Q: The target is the endoribonuclease YbeY from Bacillota: MAIDFVYEDELKLSKDNYEQQFIKIVEAALQYLKIEDDVELSCIIVDDERIHEINKEYRNIDRSTDVISFALEDNDQFYVAGMPRSLGDIFISYHHACIQAEEYQHTLKREMCFLFTHGLLHLLGYDHMNEEDEKEMFTLQKEILNQLGIERG

The starting design is an 83-residue minibinder: MRERIREYIEKYEEISPSAVRLLSRILLAIEVGSPKMIRRAIRLAEKLARAVRRYRAFRSLSDEQADDVIRFAREIMEELRRR

Where does it sit?

A: Mainly through its second and third helices, it covers target strands bearing hydrophobic Val6, Ile44, Phe70 and Phe91 and acidic Asp4, Glu40 and Asp89. It also reaches the target's helical Tyr58 and a loop running from Leu72 to Ser86. All structures and binding changes here are computed predictions, not laboratory measurements.

Q: In the binder's third helix, Lys36 rests on target Val6, and Ala51 grazes target Phe78 and Val80. What does Lys36Arg/Ala51Lys do?

A: Predicted affinity falls sharply. Arg36 adds a salt bridge to target Glu19 and Lys51 meets target Val80, but binder Lys47 and Phe58 lose target Phe78. Disturbed loop packing may be the cost, though neither mutation can be blamed separately.

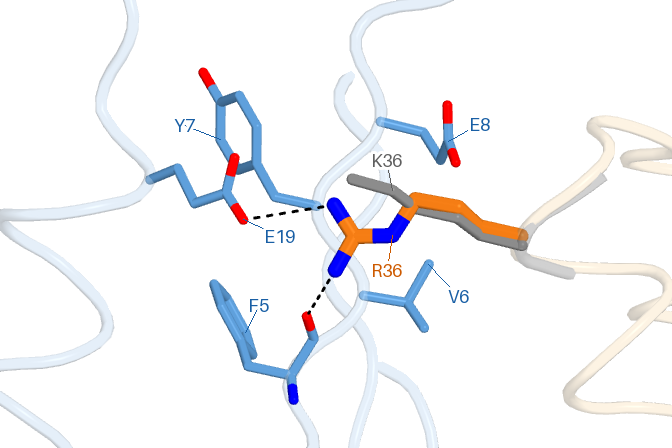
Lys36Arg near target Val6 and Glu19, with the old side chain gray, the new one orange and target residues blue. Dashes in these pictures mark polar contacts in a single prediction; the text follows the consensus of the predictions, so the two can differ.

Q: In the second helix, binder Arg25 lies against target Phe70 and Leu72, while Glu31 hydrogen-bonds to target Tyr58 near Glu57. How does Arg25Glu/Glu31Arg fare?

A: It comes out far behind in the prediction. Arg31 pairs with target Glu57 but loses the hydrogen bond and approaches target Arg50, while Glu25 sits near target Asp89. Both like-charge pairings plausibly hurt.

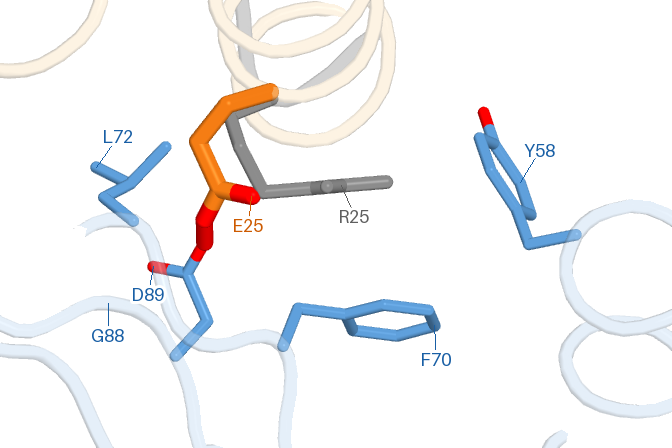
Arg25Glu with target Phe70, Leu72 and Asp89.

Q: What about Arg50Phe? The binder's third-helix arginine touches target Val80 and hydrogen-bonds to the backbone of Ala81.

A: Predicted affinity is about level. Phe50 keeps the Val80 contact without the hydrogen bond, so that bond seems dispensable. The parent sequence, meaning the best design so far, stays.

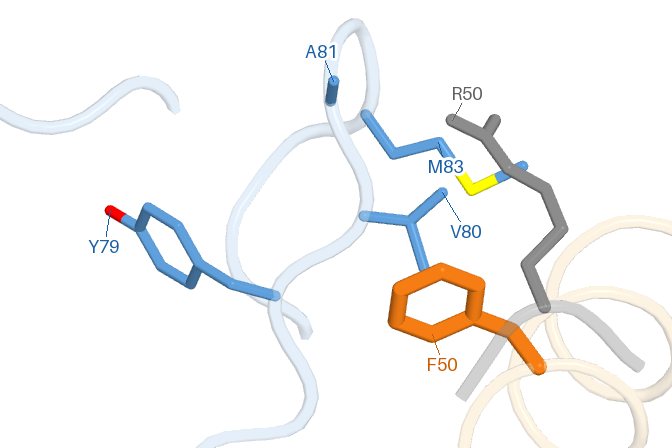
Arg50Phe with target Val80 and Ala81.

Q: Binder Tyr55, in a loop, contacts target Phe78 and Tyr79 and bonds to the latter's backbone. And Tyr55Ile?

A: This mutant is predicted to bind about as well and is not kept. Ile55 lies against target Phe78 and Val80, apparently trading one hydrophobic fit for another.

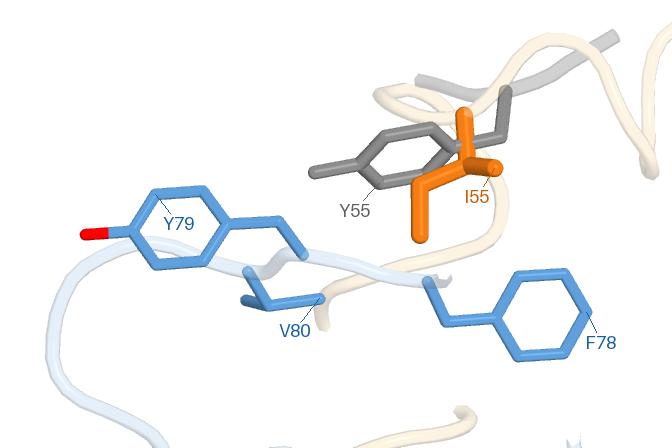
Tyr55Ile with target Phe78, Tyr79 and Val80.

Q: Ser24Glu/Arg25Ala changes a second-helix serine that skims target Tyr58, plus the arginine on target Phe70 and Leu72. What happens?

A: It comes out ahead in the prediction and becomes the parent sequence. Glu24 reaches across to Tyr58, while Ala25 retains Leu72. A longer side chain at 24 or less bulk at 25 could be responsible, but their effects are not separated.

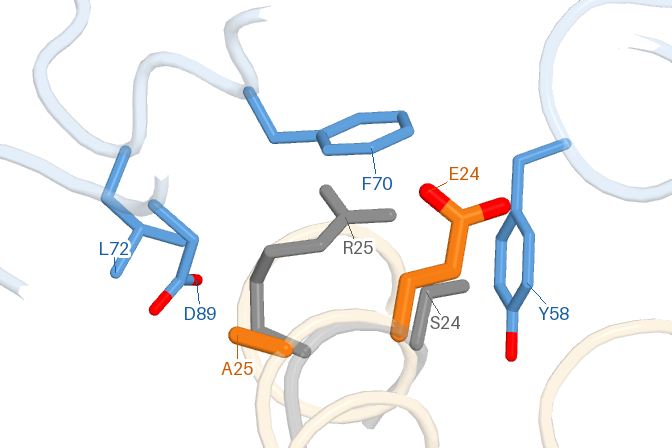
Ser24Glu/Arg25Ala with target Tyr58, Phe70 and Leu72.

Q: Binder loop residue Ser34 hydrogen-bonds to target Glu8. Third-helix Lys47 touches target Phe78, Val80 and Met83, and bonds to Ser86 and the Pro84 backbone. What of Ser34Asn/Lys47Tyr?

A: It is predicted to bind worse. Asn34 touches Glu8 without bonding, and Tyr47 keeps the packing but bonds to the Phe78 backbone instead. The original polar contacts may suit the site better.

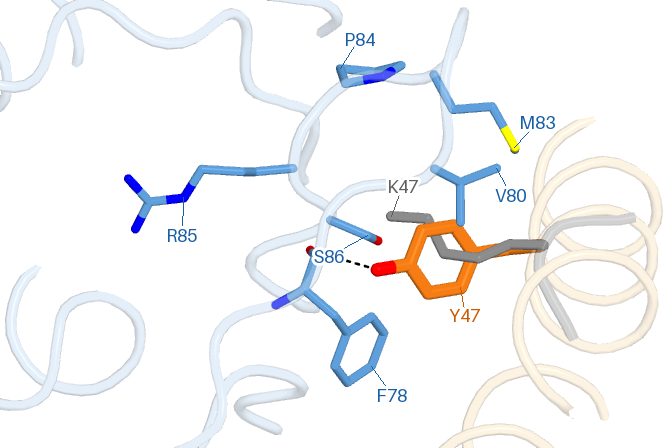
Lys47Tyr with target Phe78, Pro84 and Ser86.

Q: And Lys36Arg alone, at the lysine resting on target Val6?

A: The prediction is essentially unchanged, so Lys36 stays. Arg36 gains a salt bridge to target Glu19 and a bond to the Phe5 backbone, to no evident benefit. That casts suspicion on Ala51Lys in the earlier pair, although the parent sequence differs.

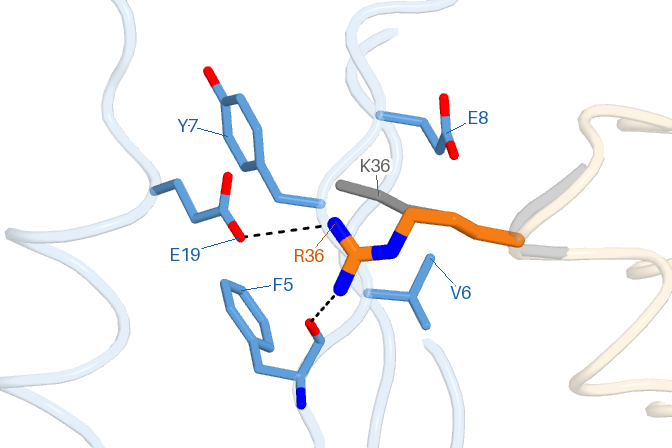
Lys36Arg with target Phe5, Val6 and Glu19.

Q: Binder Arg21, in the second helix, now pairs with target Asp74, and Met37, in the third, covers target Val6, Ser42 and Ile44. How does Arg21Met/Met37Asn do?

A: Predicted affinity falls. Met21 touches target Leu72 but cannot form the salt bridge, and the short, polar Asn37 hardly reaches the strands. Either loss could explain it.

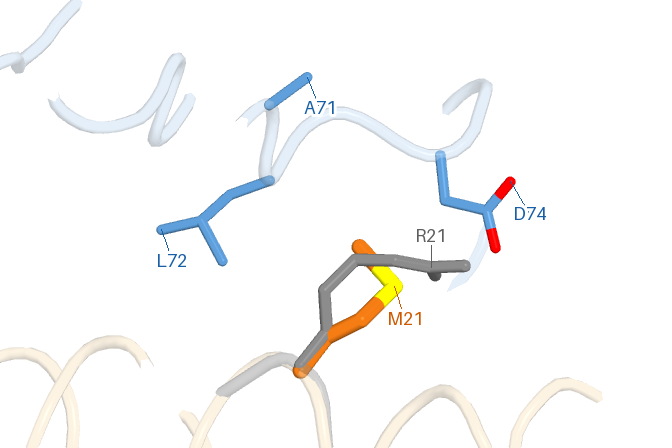
Arg21Met with target Leu72 and Asp74.

Q: Val32, in the binder's second helix, sits against target Ile44 and Phe91. What does Val32Ala do?

A: The mutant comes out behind in the prediction. Ala32 loses both partners and only brushes target Glu10, suggesting that this hydrophobic patch needs more than a methyl group.

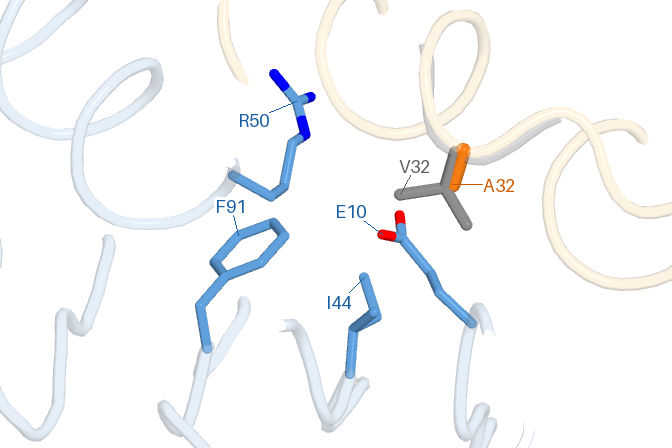
Val32Ala with target Glu10, Ile44 and Phe91.

Q: Binder Leu44, in the third helix, makes only glancing contact with target Glu40, Leu72 and Ser86. What about Leu44Tyr?

A: Predicted affinity rises, and the mutation joins the parent sequence. Tyr44 fits against target Leu72, Ser86 and Asp89 and hydrogen-bonds to Asp89. Its ring probably fills space that leucine leaves open, while its hydroxyl suits the acidic edge.

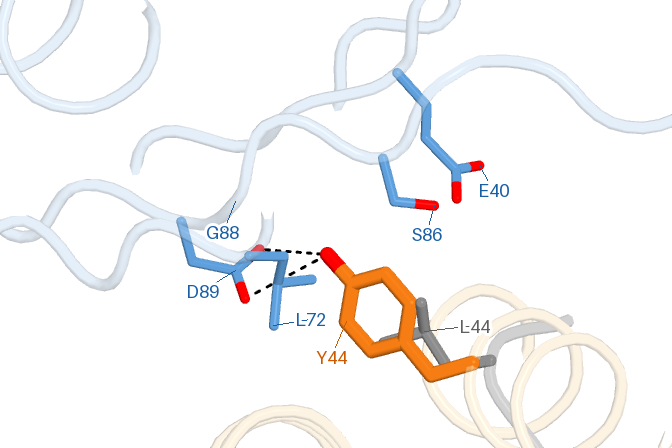
Leu44Tyr with target Leu72, Ser86 and Asp89.

Q: And Arg54Tyr, at a binder loop position with no consistent target contact?

A: It ties in the prediction and is left out. Tyr54 finds no lasting partner either, which probably explains the indifference.

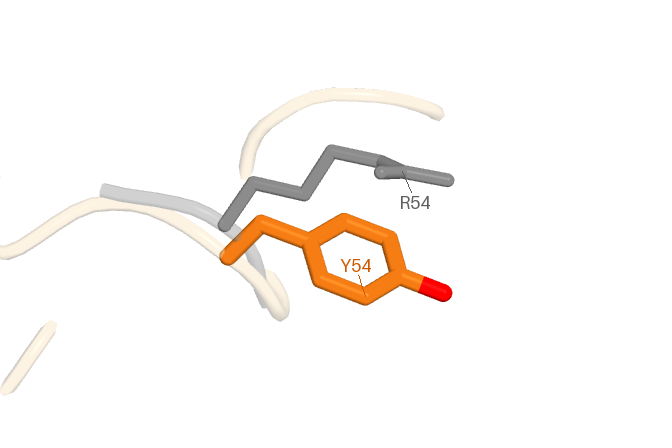
Arg54Tyr, with no target residue near enough to draw.

Q: Binder Ala51 now rests on target Phe78. How does Ala51Lys fare by itself?

A: It is predicted to bind worse. Lys51 still touches Phe78, but binder Ala57 and Phe58 lose that ring. The longer side chain seems to unsettle neighboring packing without earning a new partner.

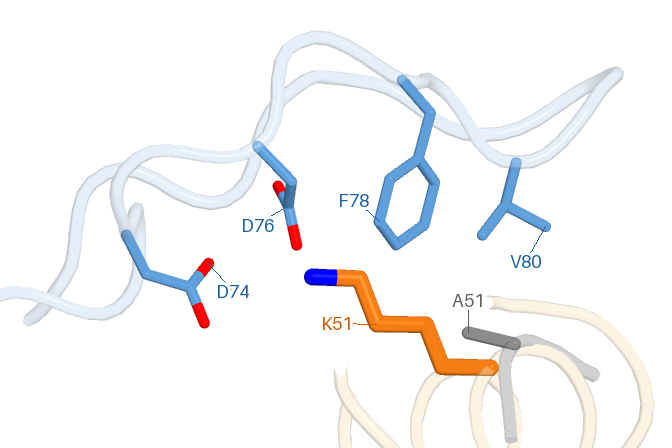
Ala51Lys with target Asp74, Phe78 and Val80.

Q: With Tyr44 in the binder, Lys36 still lies on target Val6. What does Lys36Arg do here?

A: Predicted affinity holds steady, as does the parent sequence. Arg36 forms salt bridges with target Glu8 and Glu19 and bonds to the Tyr7 backbone. These may only repay the cost of pulling charged groups from water.

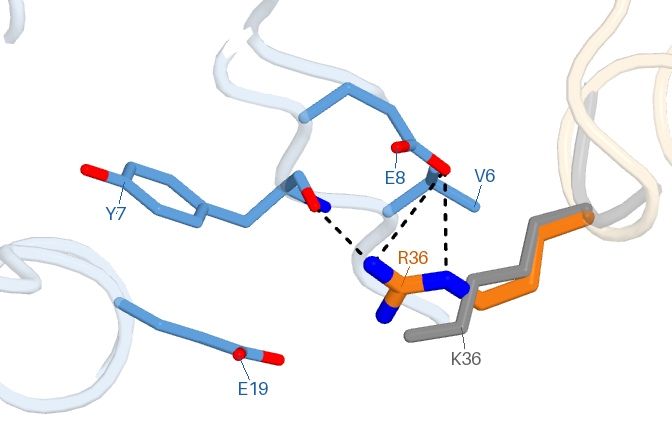
Lys36Arg with target Tyr7, Glu8 and Glu19.

Q: What about Ala51Lys/Tyr55Ser? Both original residues touch target Phe78, and the tyrosine bonds to the backbone of target Tyr79.

A: The pair comes out ahead in the prediction and is carried forward. Both new residues keep Phe78. Lys51 also meets target Val80 and forms a salt bridge with Asp74, while Ser55 hydrogen-bonds to target Asp76. Since Ala51Lys alone loses on the same parent sequence, the smaller serine may let the loops settle so that lysine reaches its partner. Serine's effect alone is unknown.

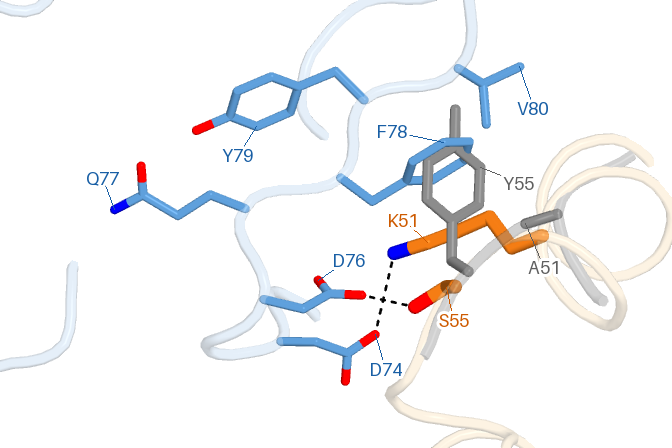
Ala51Lys/Tyr55Ser with target Asp74, Asp76 and Phe78.

Q: Binder Met37 contacts target Val6 and Ser42, and Tyr44 contacts target Leu72, Ser86 and Asp89. How does Met37Ile/Tyr44Lys compare?

A: Predicted affinity falls. Ile37 touches target Val6 and Ile44, while Lys44 pairs with Asp89 but loses Ser86. Binder Arg43 also loses its salt bridge to target Asp4. A charge may be a poor substitute for the ring, though isoleucine could share the blame.

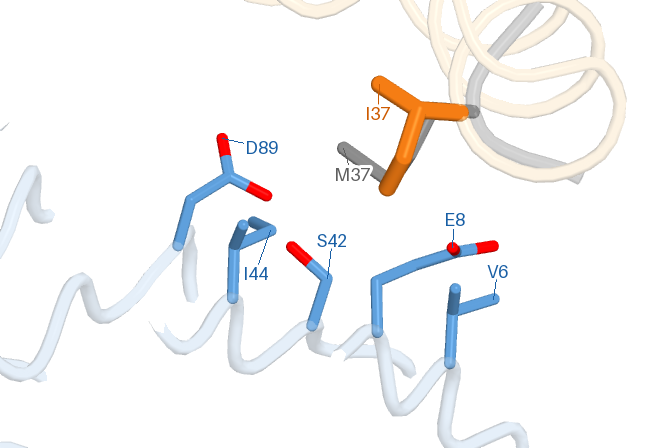
Met37Ile with target Val6, Ser42 and Ile44.

Q: Ala57, in the binder's loop, now lies against target Asp74. And Ala57Ile?

A: That mutant is predicted to bind worse. Ile57 holds no stable contact, and binder Ser55 loses target Phe78. A bulky hydrophobic group probably fits poorly beside this acidic stretch.

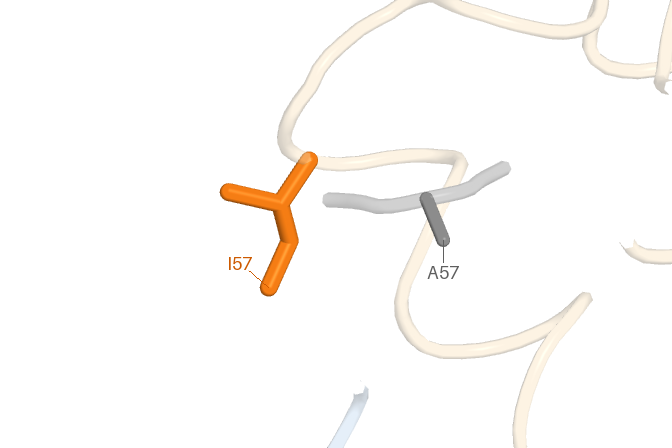
Ala57Ile, with the old binder overlaid on the new pose and no target residue near enough to draw.

Q: Val32Ile/Met77Gln alters the valine on target Ile44 and Phe91, plus a fourth-helix methionine with no regular target contact. What is the result?

A: It draws level in the prediction and is not adopted. Ile32 keeps Phe91, binder Met37 picks up Ile44, and Gln77 stays out of the interface. Position 32 appears to tolerate a slightly larger hydrophobic group.

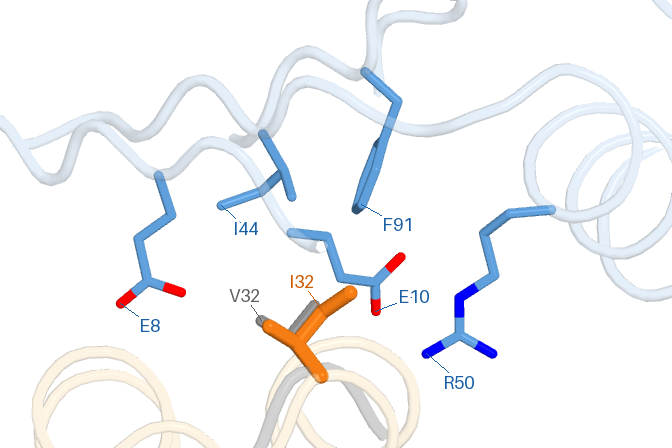
Val32Ile with target Ile44 and Phe91.

Q: Binder Arg40 and Arg43, in the third helix, both form salt bridges with target Asp4 and Glu40. The former also bonds to the target's backbone, and the latter touches target Met83 and Pro84. What does Arg40Tyr/Arg43Ala do?

A: Predicted affinity falls steeply. The mutant cannot be placed reliably, so its contacts are unknown. Losing the charge pairing is a likely cause, but neither mutation is isolated.

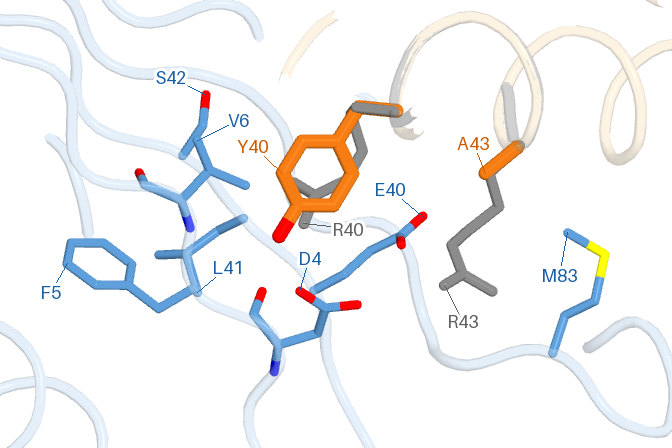
Arg40Tyr/Arg43Ala overlaid on the earlier design's pose, with target Asp4, Glu40 and Met83.

Q: Which design is best overall?

A: The one carrying Ser24Glu/Arg25Ala/Leu44Tyr/Ala51Lys/Tyr55Ser. It is predicted to bind far better than the start, with a confidently modelled interface. Its sequence is: MRERIREYIEKYEEISPSAVRLLEAILLAIEVGSPKMIRRAIRYAEKLARKVRRSRAFRSLSDEQADDVIRFAREIMEELRRR

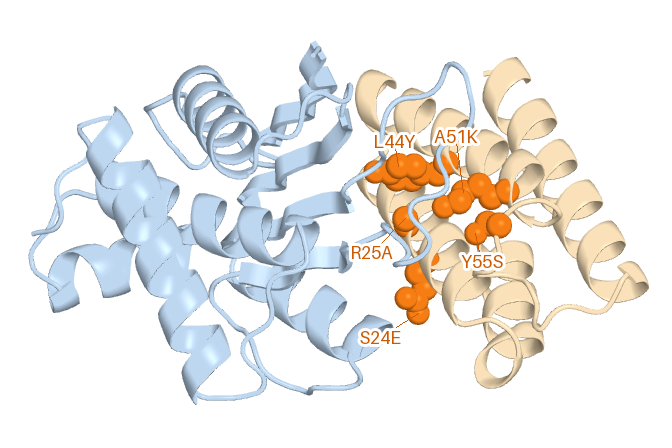
The final complex, with the target pale blue, the binder pale orange and side chains that differ from the start as orange spheres.

Q: So what does this target want from a binder?

A: The predictions favor hydrophobic cover for the target's strands, supplied by binder Leu28, Met37 and valine or isoleucine at 32. Beside that, they favor binder Arg40 and Arg43 facing target Asp4 and Glu40, and a tyrosine at 44 that both packs and bonds to target Asp89.

At the edges, they favor binder Glu24 together with Ala25, near target Tyr58 and Leu72, and binder Lys51 together with Ser55, against target Asp74, Asp76 and Phe78. Position 57 does better small. The polar contacts of binder Arg21, Ser34 and Lys47 look worth keeping, although that evidence comes from paired mutations.

They disfavor shrinking binder position 32, removing both arginines at 40 and 43, introducing charges beside like charges, and placing lysine at 51 while Tyr55 remains. Extra salt bridges alone, as at binder position 36, need not raise predicted affinity.